Interviewer: The target is a VRR-NUC domain-containing protein, with this sequence: MRESAFQKQVIKFLKEKDVWHVKYWAGSQYTKEGIPDILACIDGVFHGIELKTDVGVPSKLQLYNIRKINDSGGEAYILRPKDFESWKERWF

The starting antibody Fv, numbered sequentially along each chain, is: VH: QVQLVQSGAEVKKPGASVKVSCKASGYTFTSYNMNWVRQAPGQGLEWIGVISPSSDETWLDQKFKDRVTITVDKSTSTAYMELSSLRSEDTAVYYCAREEAFTANLAYWGQGTLVTVSS VL: EIVLTQSPATLSLSPGERATLSCRASESDDDPDLIVINWFQQKPGQPPKLLIHATSRLQSGVPSRFSGSGSGTDFTLTISSLEPEDFAVYFCQQLDDGTMTFGGGTKVEIK

Designer: All the structures and outcomes here come from computational prediction, and none has been measured in an experiment.

Interviewer: What happens with tyrosine in place of light-chain Leu34?

Designer: It is predicted to be harmless, with no real gain. Leucine in this CDR-L1 position rests against the target's Leu61 and Tyr64, and tyrosine does the same. The surface seems to accept either an aliphatic or an aromatic partner. The starting design remains the baseline.

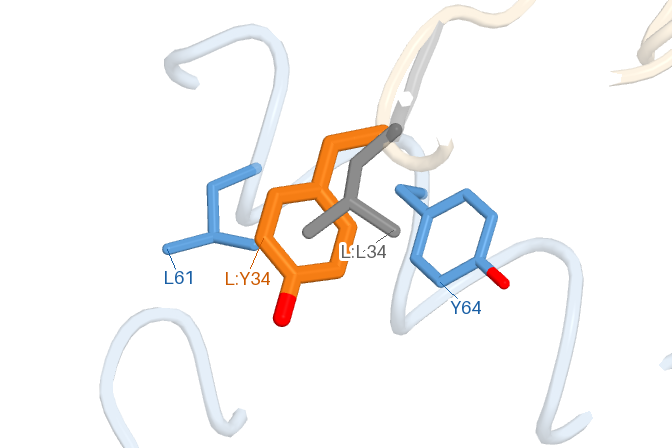
Tyrosine in place of light-chain Leu34 near target Leu61 and Tyr64, with the old side chain gray, the new one orange and target residues blue. The close-ups each come from a single predicted structure, whose polar contacts are dashed; the text goes by what most predictions agree on, which may be fewer bonds.

Interviewer: And glutamate in place of light-chain Leu95, in CDR-L3?

Designer: That is predicted to be very harmful. The leucine only grazes the target's Val57, Lys60 and Leu63, but with glutamate the complex can no longer be modelled reliably. A charge is probably costly in such largely nonpolar surroundings, even with a lysine nearby.

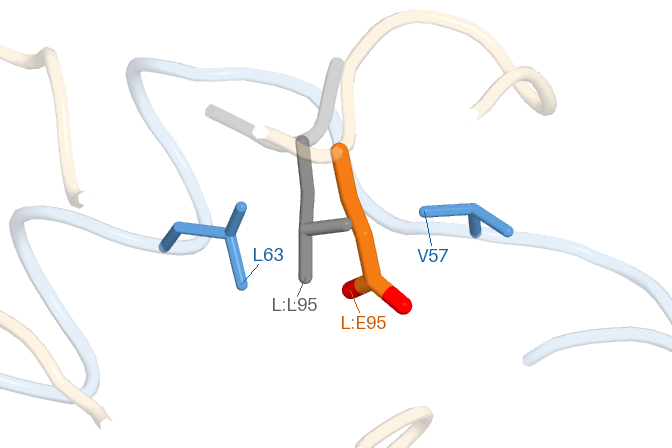
Glutamate in place of light-chain Leu95, with target Val57 and Leu63.

Interviewer: How about isoleucine in place of light-chain Asp31, together with asparagine in place of light-chain Thr55?

Designer: The pair is predicted to be harmless, though no improvement, so the baseline stays. Neither residue at position 31 holds a consistent contact. In CDR-L2, asparagine still lies against the target's Arg67 but lacks threonine's hydrogen bond to it. Light-chain Ser28 also loses its bond to target Lys60, while light-chain Val36 and Ala54 gain packing. Those bonds may be dispensable, or the packing may compensate.

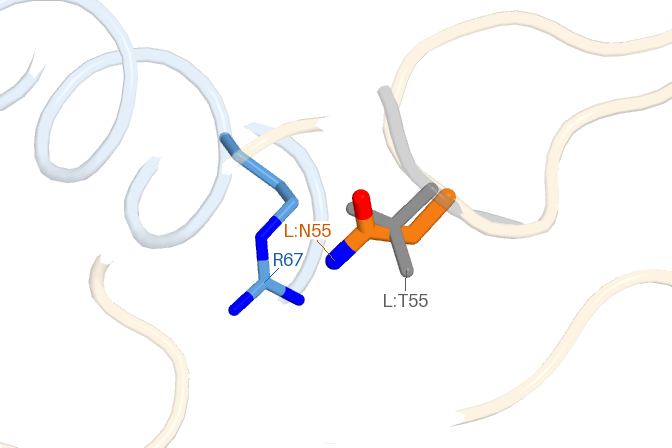
Asparagine in place of light-chain Thr55, with target Arg67.

Interviewer: What about asparagine in place of both heavy-chain Ser55 and light-chain Asp96?

Designer: Together they are predicted to be strongly harmful, and the contacts don't show why. Heavy-chain Asn55 keeps the hydrogen bond to the target's Asp54 and adds packing there. Light-chain Asn96 still lies against target Lys60 and bonds to its backbone. Removing a negative charge beside that lysine could matter, but the two substitutions can't be separated.

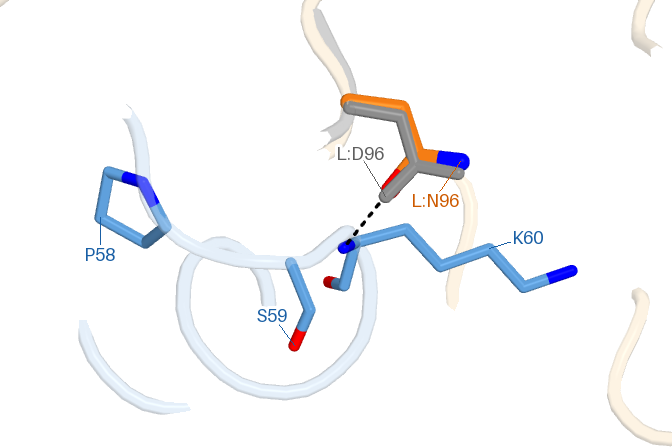
Asparagine in place of light-chain Asp96, with target Pro58, Ser59 and Lys60.

Interviewer: What does glutamine do in place of heavy-chain Asn33?

Designer: The prediction is that it is severely harmful. This CDR-H1 asparagine hydrogen-bonds to the backbone of the target's Asp54 and sits against its Lys82. Glutamine yields no dependable binding arrangement. It offers the same amide one carbon farther out, which suggests that reach matters here.

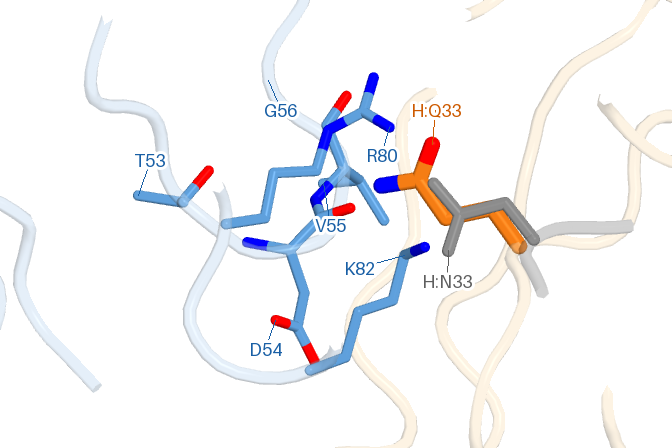
Glutamine in place of heavy-chain Asn33, overlaid on the earlier design's pose, with target residues including Asp54 and Lys82.

Interviewer: And tyrosine in place of heavy-chain Phe102, in CDR-H3?

Designer: This one is predicted to be harmless, leaving the baseline as it is. Phenylalanine nestles against the target's Leu79, Asp83 and Trp87, while its backbone bonds to that of target Ile78. Tyrosine keeps all this, touches target Tyr77, and hydrogen-bonds to Ser86 and the Trp87 backbone. The new bonds may only repay the cost of taking a hydroxyl out of water.

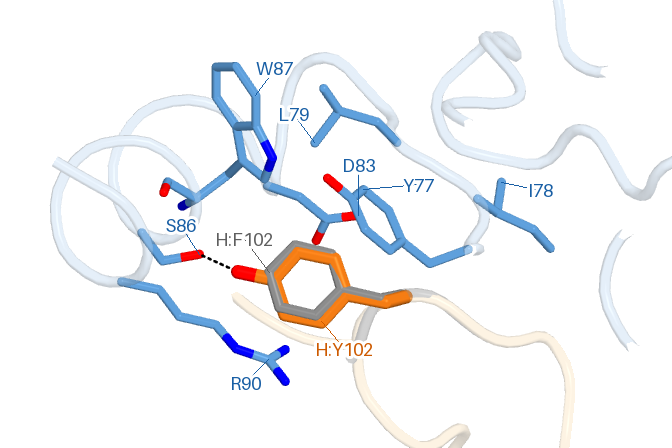
Tyrosine in place of heavy-chain Phe102, with target residues including Ile78, Leu79, Ser86 and Trp87.

Interviewer: Take lysine in place of heavy-chain Ser52, with glutamine in place of light-chain Ala54.

Designer: The combination is predicted to be very harmful. The CDR-H2 serine sits against the target's Asp54 and hydrogen-bonds to it, while the CDR-L2 alanine just brushes target Arg67. With both replaced, no trustworthy complex emerges. Lysine might seem a natural partner for aspartate, but both new side chains are much longer, and either could crowd the interface.

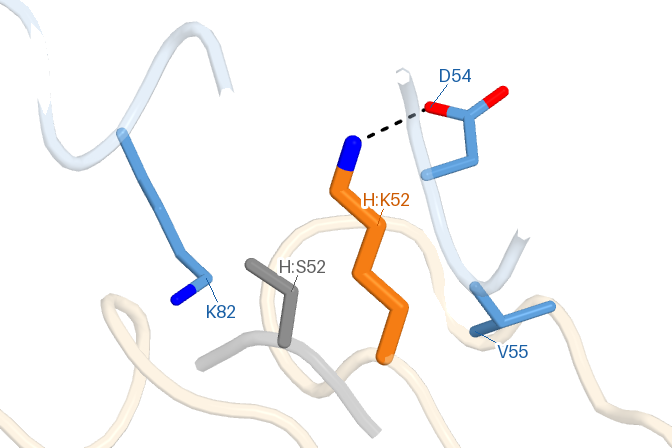
Lysine in place of heavy-chain Ser52, with target Asp54, Val55 and Lys82.

Interviewer: How does tyrosine fare in place of heavy-chain Val50?

Designer: It is predicted to be highly harmful. Valine makes a compact hydrophobic contact with the target's Val55, whereas the tyrosine design finds no convincing placement. My inference is that a ring doesn't fit in this part of CDR-H2.

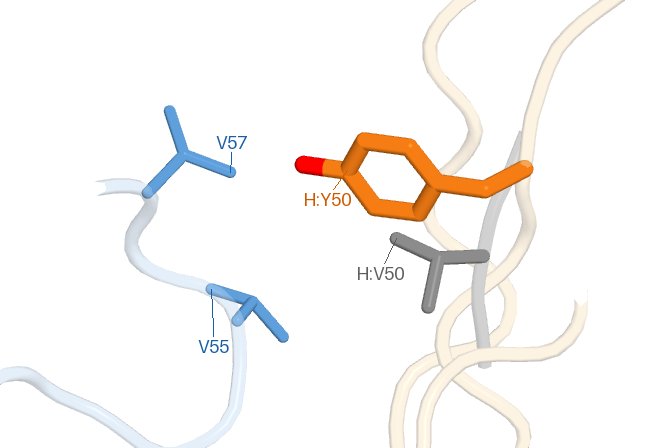
Tyrosine in place of heavy-chain Val50, with target Val55 and Val57.

Interviewer: And asparagine in place of heavy-chain Glu99?

Designer: The computed effect is harmful, and large. Glutamate forms a salt bridge from CDR-H3 to the target's Arg80. Asparagine is shorter and neutral, and leaves the binding arrangement uncertain. The loss could involve charge complementarity, support for the loop's shape, or both.

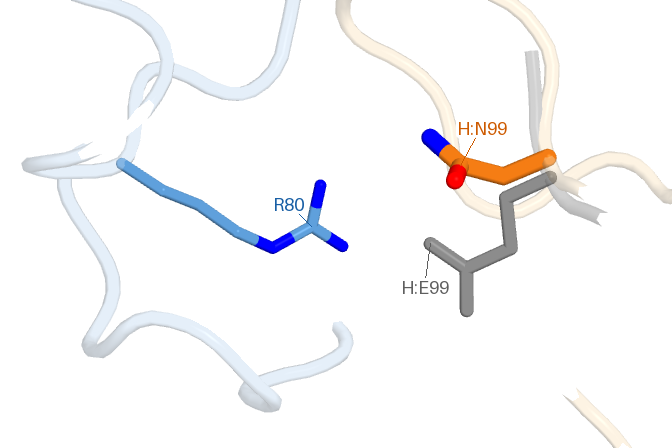
Asparagine in place of heavy-chain Glu99, with target Arg80.

Interviewer: What about histidine in place of light-chain Asp96?

Designer: That is predicted to be harmful. Aspartate lies against the target's Lys60 and bonds to its backbone, while histidine merely skims Val57, Pro58 and Lys60. Light-chain Ser28 and Asp97 also lose hydrogen bonds. Considered alongside the earlier design with asparagine here, this hints that the site prefers a small acidic side chain.

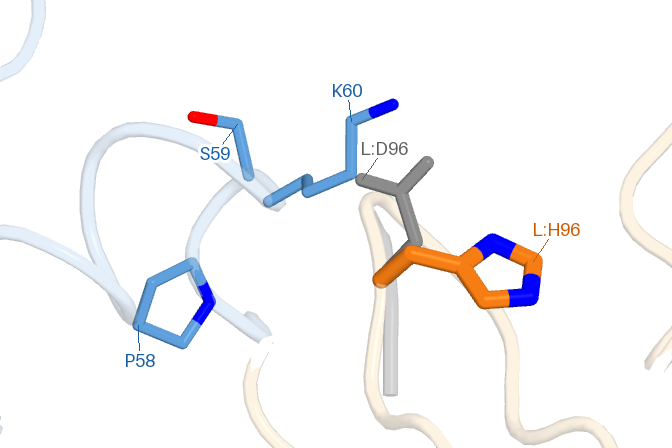
Histidine in place of light-chain Asp96, with target Pro58, Ser59 and Lys60.

Interviewer: Suppose we have phenylalanine in place of light-chain Leu95 and valine in place of light-chain Gly98.

Designer: The two together are predicted to be harmful. Phenylalanine presses on the target's Val57 and Leu63 more fully than leucine, and valine, like glycine, makes only glancing contact. However, light-chain Val36 comes away from target Tyr64 and Arg67, and light-chain Asp96 trades its bond to the Lys60 backbone for a salt bridge. Added bulk from either substitution may shift the light chain.

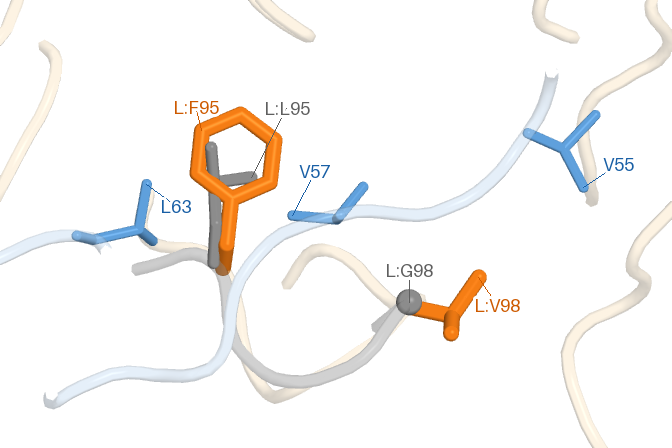
Phenylalanine in place of light-chain Leu95 and valine in place of light-chain Gly98, with target Val55, Val57 and Leu63.

Interviewer: How about tyrosine in place of heavy-chain Ser54, with isoleucine in place of light-chain Leu95?

Designer: This pair is predicted to be helpful, and becomes the baseline. Serine hardly reaches the target, but tyrosine lies against its Lys82, whose long hydrocarbon stem suits a ring. Isoleucine replaces leucine's slight contact with packing against target Pro58 and Leu63. Heavy-chain Trp59, Phe102 and Ala104 gain packing too. Neither substitution can take the credit alone.

There are losses as well: light-chain Asp97 gives up contacts, and heavy-chain Glu99 loses its salt bridge to target Arg80. So that bridge alone probably doesn't explain the need for glutamate.

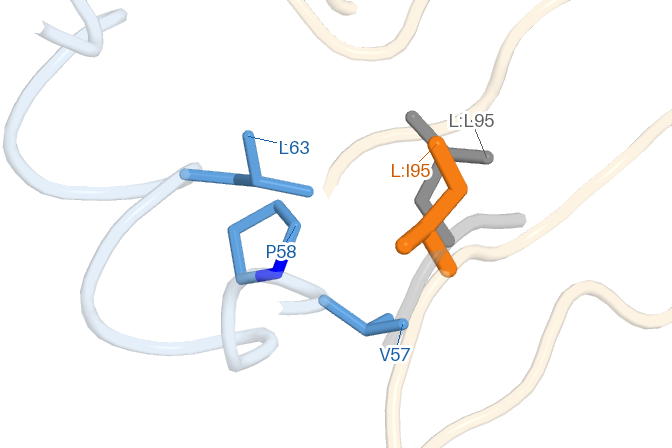
Isoleucine in place of light-chain Leu95, with target Val57, Pro58 and Leu63.

Interviewer: On that baseline, what does alanine do in place of light-chain Val36?

Designer: It is predicted to be harmful. This CDR-L1 valine meets the target's Leu63 and Arg67, while alanine reaches only the arginine. The packing just gained by heavy-chain Trp59, Phe102 and Ala104 disappears, although the Glu99 salt bridge returns. Valine's branches seem to help seat the antibody against the target helix.

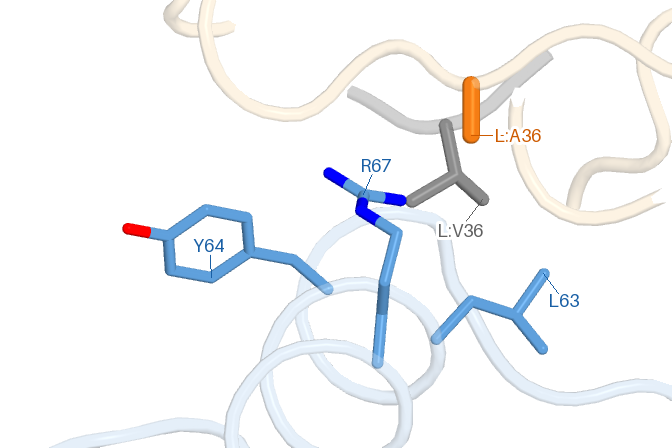
Alanine in place of light-chain Val36, with target Leu63, Tyr64 and Arg67.

Interviewer: And methionine in place of heavy-chain Ala101?

Designer: The prediction is helpful, so methionine joins the baseline. Alanine scarcely touches the target's Asp83, whereas methionine lies along both Asp83 and Ser86. Its flexible chain probably lets CDR-H3 cover more of that helix, despite the polar partners. Next door, heavy-chain Phe102 loses its contact with target Tyr77.

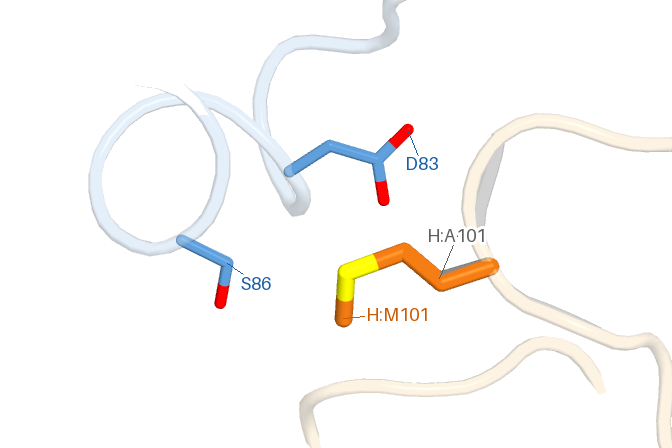
Methionine in place of heavy-chain Ala101, with target Asp83 and Ser86.

Interviewer: What about glycine in place of heavy-chain Ser55, plus leucine in place of heavy-chain Ala104?

Designer: They are predicted to be very harmful in combination. Glycine gives up serine's hydrogen bond to the target's Asp54. In CDR-H3, leucine meets target Val57 and Ile78 instead of alanine's partner, Pro58. Light-chain Ile95 also leaves Pro58, and light-chain Val36 leaves target Leu63. The missing hydroxyl, the added bulk or both could be responsible.

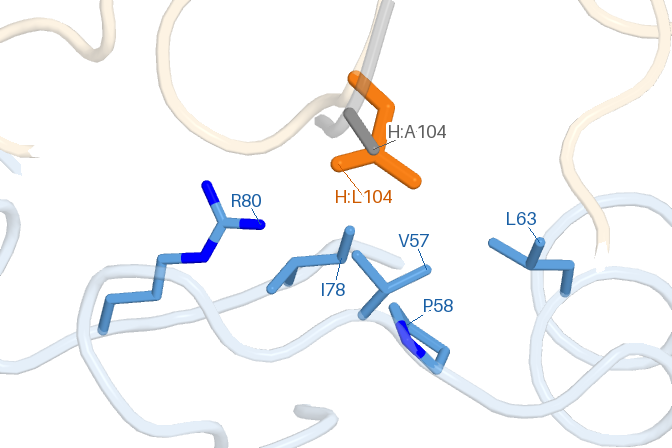
Leucine in place of heavy-chain Ala104, with target residues including Val57, Pro58 and Ile78.

Interviewer: And histidine in place of heavy-chain Glu57, with valine in place of heavy-chain Ala104?

Designer: That design is predicted to be harmful. Histidine keeps glutamate's contact with the target's Val55 and removes a negative charge near its Asp54, which looks attractive. Valine still touches target Pro58. Yet heavy-chain Ser52 loses its bond to Asp54, heavy-chain Asn33 leaves target Lys82, and light-chain Val36 leaves target Leu63. Either substitution could be disturbing the fit.

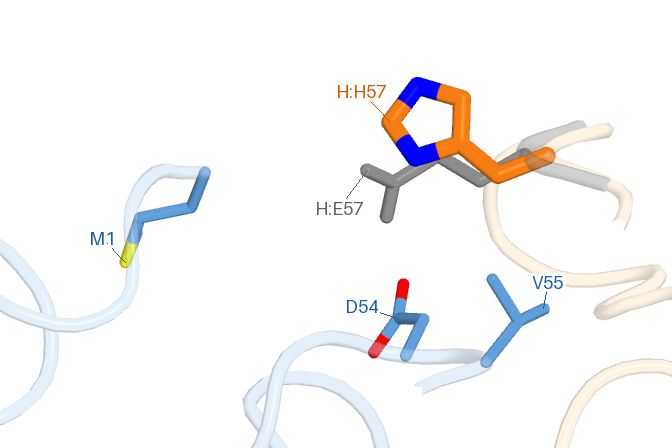
Histidine in place of heavy-chain Glu57, with target Met1, Asp54 and Val55.

Interviewer: What does aspartate do in place of heavy-chain Ala104?

Designer: It is predicted to be harmful, which the contacts don't readily explain. Aspartate keeps alanine's contact with the target's Pro58 and forms a salt bridge to its Arg80, as does heavy-chain Glu99. Partly burying a charge may cost more than the pairing returns. Every design with a larger residue here falls behind, suggesting limited room, though only this one isolates the position.

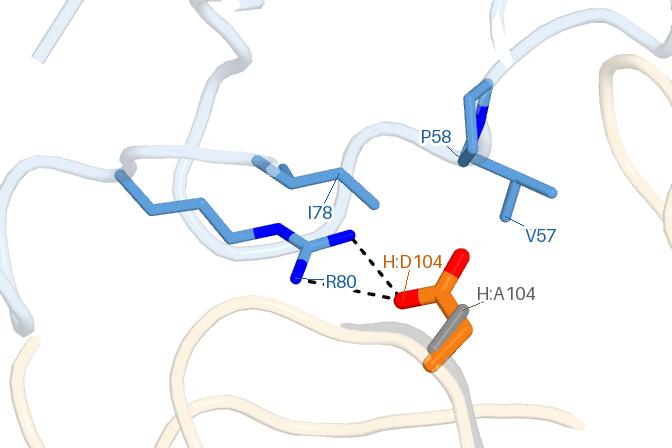
Aspartate in place of heavy-chain Ala104, with target Val57, Pro58, Ile78 and Arg80.

Interviewer: Which design is best overall?

Designer: The one carrying heavy-chain Tyr54 and Met101 and light-chain Ile95. It is predicted to be far better than the start, and its interface is modelled with confidence. Its sequence is: VH: QVQLVQSGAEVKKPGASVKVSCKASGYTFTSYNMNWVRQAPGQGLEWIGVISPYSDETWLDQKFKDRVTITVDKSTSTAYMELSSLRSEDTAVYYCAREEMFTANLAYWGQGTLVTVSS VL: EIVLTQSPATLSLSPGERATLSCRASESDDDPDLIVINWFQQKPGQPPKLLIHATSRLQSGVPSRFSGSGSGTDFTLTISSLEPEDFAVYFCQQIDDGTMTFGGGTKVEIK

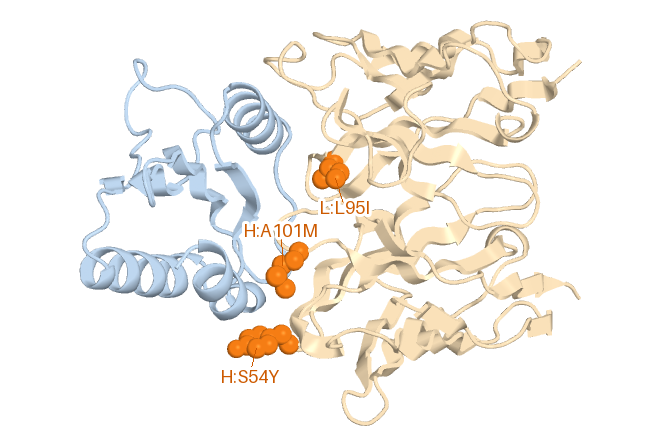
The whole final complex, with the target pale blue, the binder pale orange and side chains that differ from the start as orange spheres.

Interviewer: So what does this target want from a binder?

Designer: The predictions favor short polar side chains around the target's Asp54, namely heavy-chain Asn33, Ser52 and Ser55, with compact heavy-chain Val50 against target Val55. They favor an aromatic ring at heavy-chain 102 against target Leu79 and Trp87, and methionine beside it along Asp83 and Ser86. Heavy-chain Glu99 is worth keeping, even without a steady salt bridge.

Around the target's Pro58 and Leu63, they favor modest hydrophobic residues: light-chain Val36 and Ile95, and heavy-chain Ala104. The isoleucine is supported only jointly with heavy-chain Tyr54, which covers target Lys82. Light-chain Asp96 suits target Lys60, and light-chain 34 accepts leucine or tyrosine.

They disfavor extra length or bulk at heavy-chain 33, 50 and probably 104, trimming light-chain Val36, and acidic residues at light-chain 95 or heavy-chain 104. On this surface, an added hydrogen bond or salt bridge is not enough by itself to improve predicted binding.